Client: The target is a leucine-rich repeat domain-containing protein from Eubacteriales: MEIGQVDTIDQEAFINCKKLKRVSIQTGTVTIWDRAFSGCSALEKVEIGANVKAIKARAFQGCTSLSTLKLPDTVFEIGQSAFANCPELKQVVMPADLQTIGTGSFGKGVLFSTSFRGALSKSGI

The starting binder is a nanobody, numbered sequentially: QVQLQESGGGLVQAGGSLRLSCAASGSLSGLELMGWYRQAPGKQRELVAAILGNGLLLYANSVKGRFTISRDNAANTVYLQMNSLKPEDTAVYYCNVYLRVGPRLSEDYWGQGTQVTVSS

In silico complex, binder last:
Amino acid sequence: MEIGQVDTIDQEAFINCKKLKRVSIQTGTVTIWDRAFSGCSALEKVEIGANVKAIKARAFQGCTSLSTLKLPDTVFEIGQSAFANCPELKQVVMPADLQTIGTGSFGKGVLFSTSFRGALSKSGI
Amino acid sequence: QVQLQESGGGLVQAGGSLRLSCAASGSLSGLELMGWYRQAPGKQRELVAAILGNGLLLYANSVKGRFTISRDNAANTVYLQMNSLKPEDTAVYYCNVYLRVGPRLSEDYWGQGTQVTVSS
């Protein structure tokens, strides 16, 4: 599925889409709202467009088949539990400009504090 | 209480490799994160790579494809294999262990740091 020409993917837009295997979010999208792809249990690969700045709470929660994820460097925010219950996700490269990361964004019991925020936003002189 | 012992730093030419080790003594019950941060002069400490309690590997964008984090659970030791080193990787590297020891209680442990210097 290709999603383009839209500013946002609204709250719960594709919630529990059990047959959705692959998504390509085109460069028009800036925000992936709360639970947009929550419960997409067949989703294996997500291509996130280079204009996406925010991935909100639980956006990919319960994407139990998700194994291929590339976060573009434009992402400033990853919300609470955004990638919780994604057991096939083995590694993540953090976006270069990441400012905010919510509690449990990559699973239960994982806390990310402001330690990412300061280091990720500071550029050398 | 956890004590961390780092080793493996040093001076290396650009394009070279180093392997950092961090051995933890004490209990790692409640482990949420074990990994490496670095701090260059005049900069804030930043995450390099970590292993989360659920086994997920995290990497900073600046080290993608060049650094590999791994863990020996039997020895409570985390490793950072650093390949294709660049002068920008020059920093003090710190081992970090973050434990959840109660519902709202956590403990944050840091090593003393090991210097990595990459010359051009």

Consultant: No experiments stand behind these structures or binding outcomes; all are predictions.

Client: Would G to Y at position 53 and Y to L at 59, both in the binder's CDR2, hurt binding?

Consultant: No, they are predicted to help, making this variant the running best. Y53 reaches target G107 and K108, where glycine had no steady contact. L59 keeps tyrosine's contact with target Q91 and its backbone hydrogen bonds to V92 and M94. The pose also shifts, and neither replacement can take sole credit.

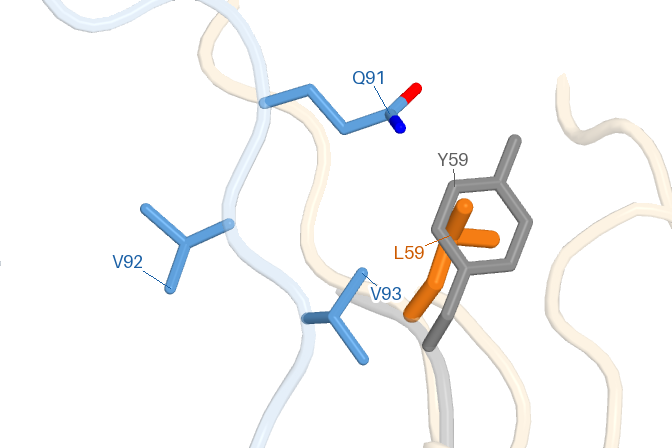
Y to L at 59 beside target Q91, V92 and V93, with the old side chain gray, the new orange and target residues blue. Dashes in these pictures mark polar contacts in a single prediction; the discussion ignores those that don't recur across predictions.

Client: Is L to F at position 33, in CDR1, tolerated without loss of affinity?

Consultant: Yes, with predicted affinity about unchanged. Leucine grazes target V110, while phenylalanine rests against F112. Binder Y37 loses its own contact with that ring, perhaps offsetting the gain. The running best keeps leucine.

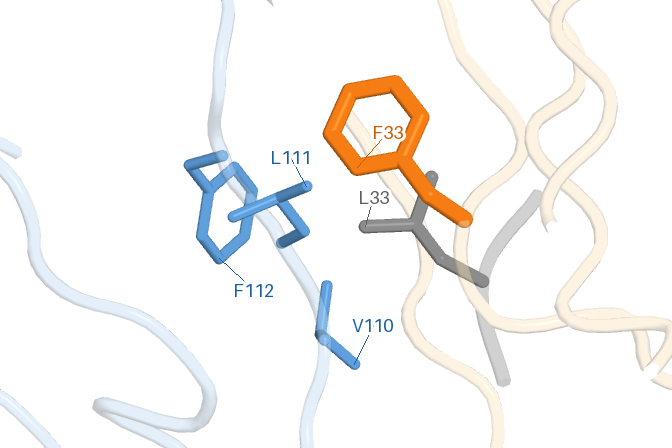
L to F at 33 beside target V110, L111 and F112.

Client: Is binding enhanced by L to I at position 58 in CDR2, with Y to K at 98 and R to D at 104 in CDR3?

Consultant: Yes, predicted binding improves, and all three carry forward. I58 keeps target M94 and F106 and adds F112, possibly fitting this hydrophobic patch better. Position 98 trades target V110 for F112, while 104 has no lasting contact either way. Their contributions cannot be separated.

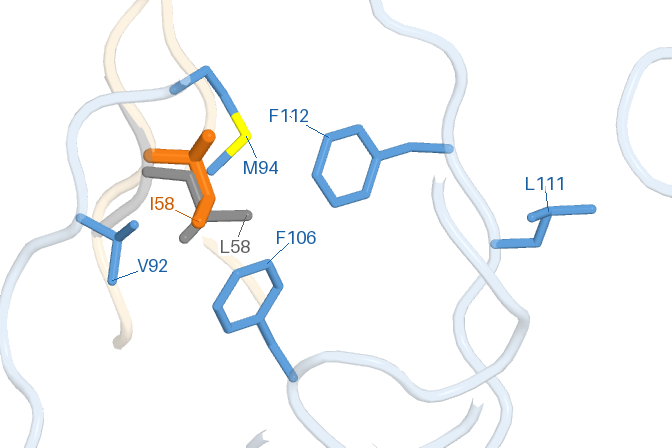
L to I at 58 beside target M94, F106 and F112.

Client: Would E to N at position 32, in CDR1, hurt?

Consultant: Yes, it is predicted to hurt badly. Glutamate lies against target V110, whereas the shorter asparagine hydrogen-bonds to the G109 backbone. The pose shifts and binder Y53 loses target G107 and K108, which may outweigh the new bond.

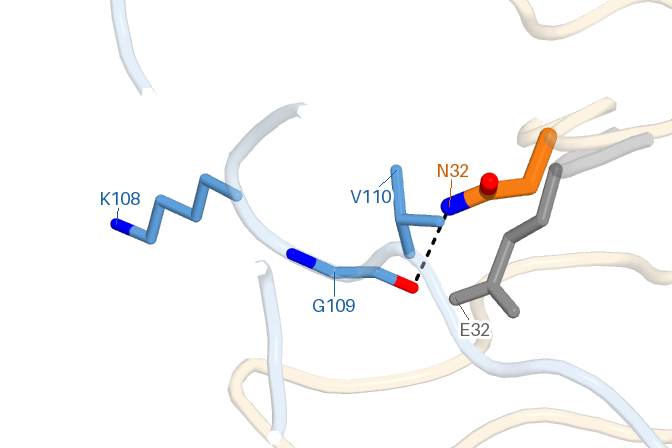
E to N at 32 beside target K108, G109 and V110.

Client: Are L to I at position 52 and I to L at 58 in CDR2, plus D to Y at 108 in CDR3, tolerated?

Consultant: No, much predicted affinity is lost. Position 52 goes from brushing target F106 to contacting V110, and 108 stays marginal. L58 loses target F112, and in the shifted pose binder Y37 loses its hydrogen bond to target S113. Either loss could matter.

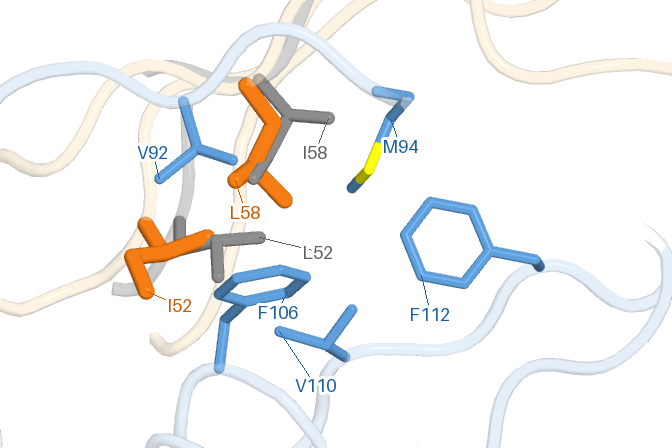
I to L at 58 and L to I at 52 beside target M94, F106, V110 and F112.

Client: Does L to F at position 33 enhance binding in the present running best?

Consultant: Yes, this time predicted binding is enhanced, and F33 is kept. Both side chains contact target F112, but a ring may offer that aromatic neighbor more surface. The same replacement is neutral before the changes at 58, 98 and 104, so its value depends on context.

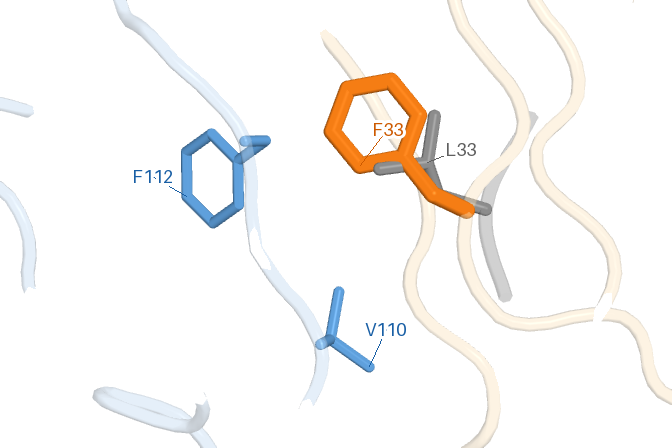
L to F at 33 beside target V110 and F112.

Client: Would L to F at position 56, in CDR2, weaken binding?

Consultant: Yes, severely, by prediction. Leucine nestles among target L89, K90, Q91, V92 and F106. A ring may be too bulky there, though the variant cannot be placed reliably enough to tell.

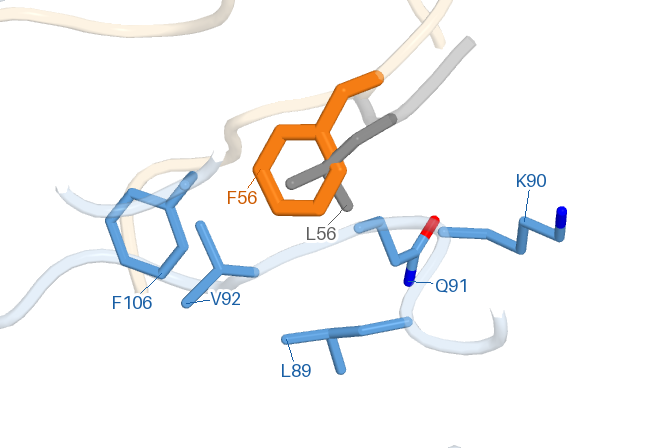
L to F at 56 beside target L89, K90, Q91, V92 and F106.

Client: Can the binder tolerate F to Y at position 33, Y to V at 53 and I to L at 58?

Consultant: No, computed affinity falls sharply, and the pose moves. Y33 exchanges packing against target F112 for a hydrogen bond to the L111 backbone. The smaller V53 gives up target G107, K108 and V110, while L58 swaps M94 for V92. Lost packing is a plausible cause.

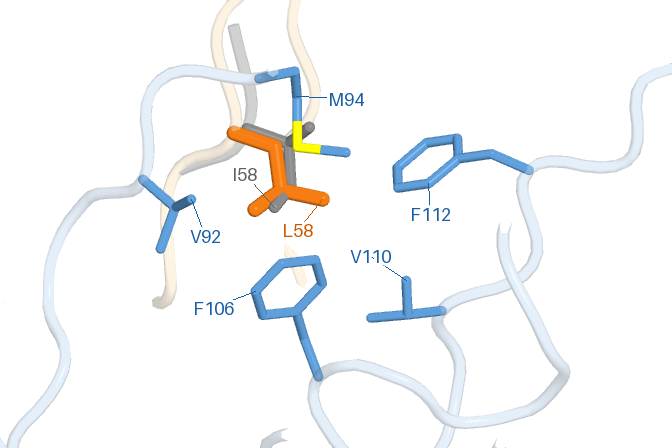
I to L at 58 beside target V92, M94, F106 and F112.

Client: Is binding improved by L to F at both positions 56 and 57?

Consultant: No, it is predicted to be greatly diminished, with no dependable pose. In the running best, L57 touches target Q91 and pairs its backbone with K90 and V92. F56 is already damaging alone, so this says little about F57.

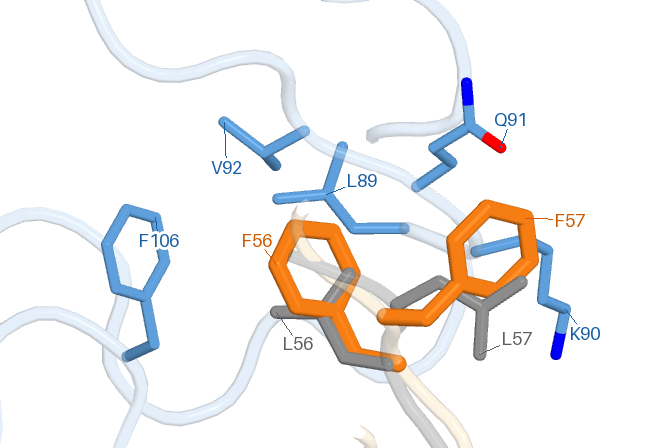
L to F at 56 and 57, overlaid on the earlier pose, beside target L89, K90, Q91, V92 and F106.

Client: Would F to V at position 33, I to P at 58 and R to Y at 100, in CDR3, hurt?

Consultant: Yes, a large loss is expected, and the new contacts are uncertain. The original F33 and I58 both meet target F112, and R100 hydrogen-bonds to the target's G109 backbone. Proline might distort the backbone pairing on either side of 58, but it is not tried alone.

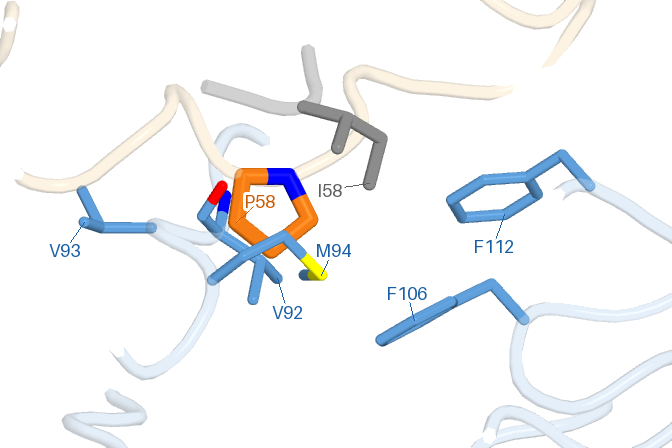
I to P at 58, overlaid on the earlier pose, beside target V92, M94, F106 and F112.

Client: Are E to V at position 32 and I to L at 58 tolerated?

Consultant: No, modelled affinity drops. V32 retains target V110, but L58 loses M94. Binder framework residues Y37, Q44 and R45 also lose interactions with target F116, so the effect may spread beyond the replaced positions.

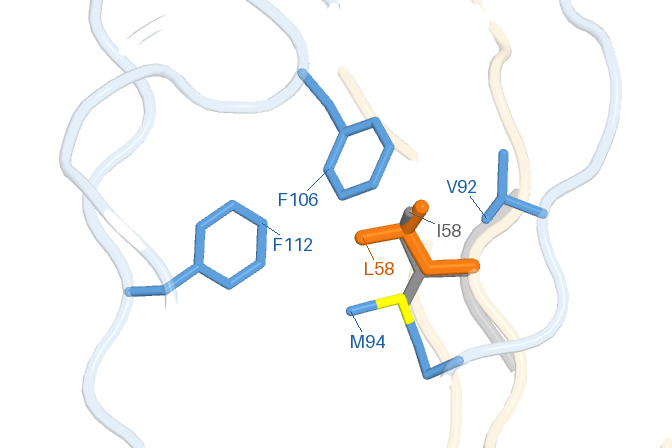
I to L at 58 beside target V92, M94, F106 and F112.

Client: Is binding enhanced by L to D at position 52, L to Y at 57 and L to E at 59?

Consultant: No, predicted binding is far weaker, and no trustworthy pose emerges. Beforehand, L52 skims target F106, while L57 and L59 both touch target Q91 and bond to the nearby backbone. Two new negative charges near hydrophobic surface may be costly to bury.

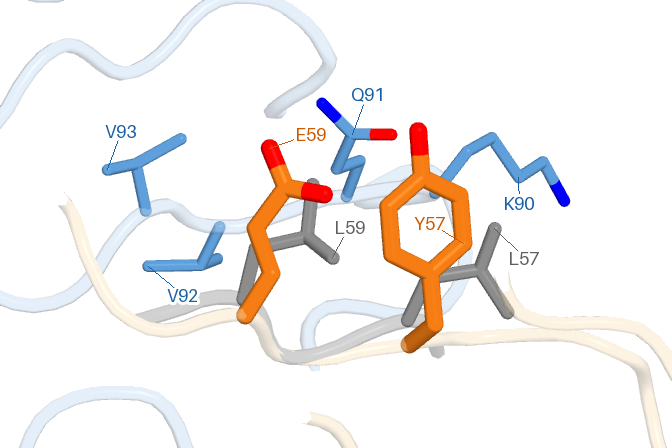
L to Y at 57 and L to E at 59, overlaid on the earlier pose, beside target K90 through V93.

Client: Would I to R at position 58 alone hurt how the binder sticks?

Consultant: Yes, it is predicted to hurt greatly, leaving the binder's placement unresolved. Isoleucine sits against target M94, F106 and F112, a nonpolar patch that probably cannot accommodate a long, charged side chain.

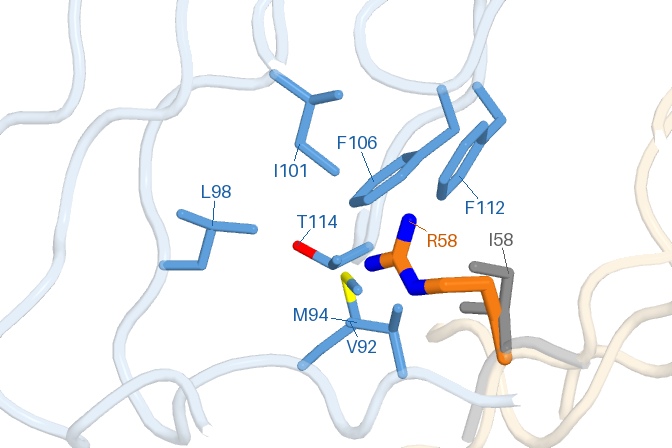
I to R at 58, overlaid on the earlier pose, beside target M94, F106 and F112.

Client: Is F to I at position 33 tolerated?

Consultant: No, predicted affinity is lost. Isoleucine keeps target F112 and even adds V110, so the contacts alone do not explain it. Ring-to-ring packing may simply suit this spot better.

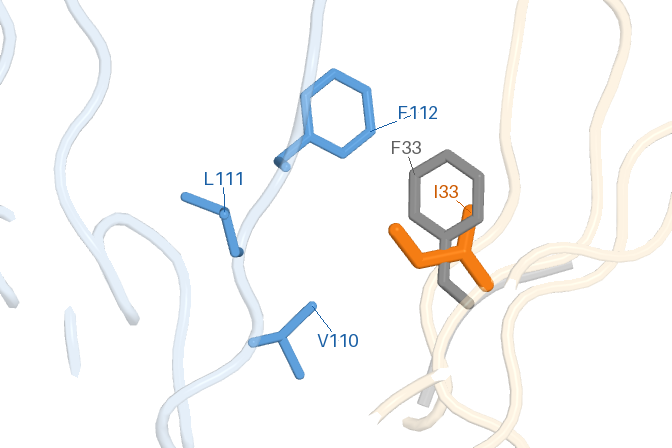
F to I at 33 beside target V110, L111 and F112.

Client: Do L to Q at position 56 and R to Y at 100 strengthen binding?

Consultant: No, computed binding is much diminished, without a credible pose. Glutamine puts a polar group where leucine meets target L89, V92 and F106, and tyrosine may forfeit arginine's hydrogen bond to target G109. Either could be responsible.

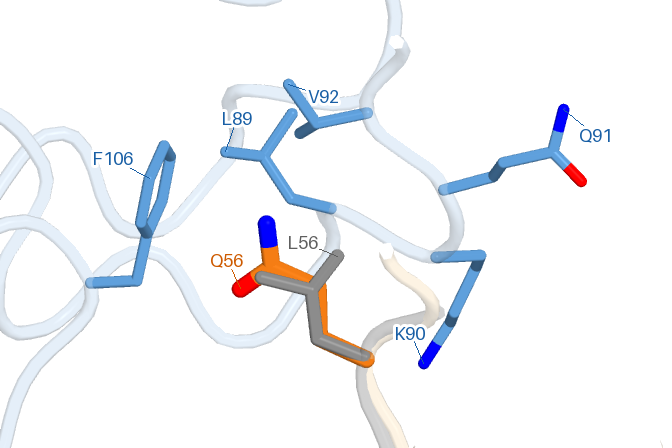
L to Q at 56, overlaid on the earlier pose, beside target L89, V92 and F106.

Client: Which variant is best overall?

Consultant: The one carrying F33, Y53, I58, L59, K98 and D104, predicted to bind far better than the start: QVQLQESGGGLVQAGGSLRLSCAASGSLSGLEFMGWYRQAPGKQRELVAAILYNGLLILANSVKGRFTISRDNAANTVYLQMNSLKPEDTAVYYCNVKLRVGPDLSEDYWGQGTQVTVSS

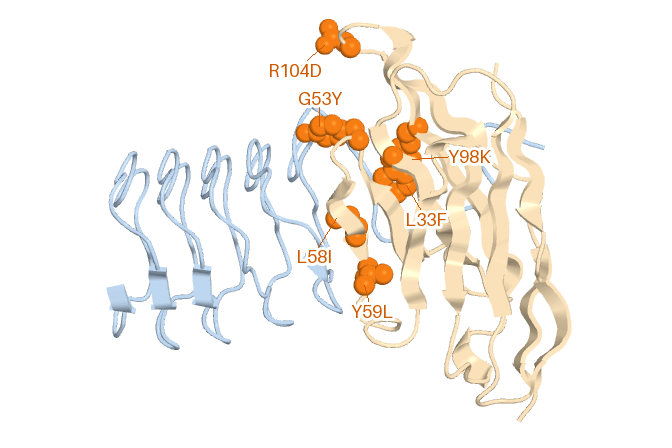
The final complex, with the target pale blue, the binder pale orange and side chains that differ from the start as orange spheres.

Client: What does this target want from a binder?

Consultant: The predictions favor a CDR2 whose backbone at 57 and 59 pairs with target K90, V92 and M94, alongside medium-sized hydrophobic side chains: leucine at 56, and isoleucine at 58 against target M94, F106 and F112. Every variant restoring leucine at 58 fares worse, though always with other replacements.

Along the target's loop, they favor phenylalanine at 33 against F112 and glutamate at 32 against V110. Binder Y53, K98 and R100 also contact this loop, although their individual worth is untested. Framework Y37, R45 and L47 hydrogen-bond to the target backbone at S113, F116 and T114, respectively.

The clearest things to avoid are phenylalanine at 56, arginine at 58, asparagine at 32 and, less severely, isoleucine at 33. Proline at 58, glutamine at 56 and acidic residues at 52 and 59 also look unfavorable, but that evidence comes only from combined replacements.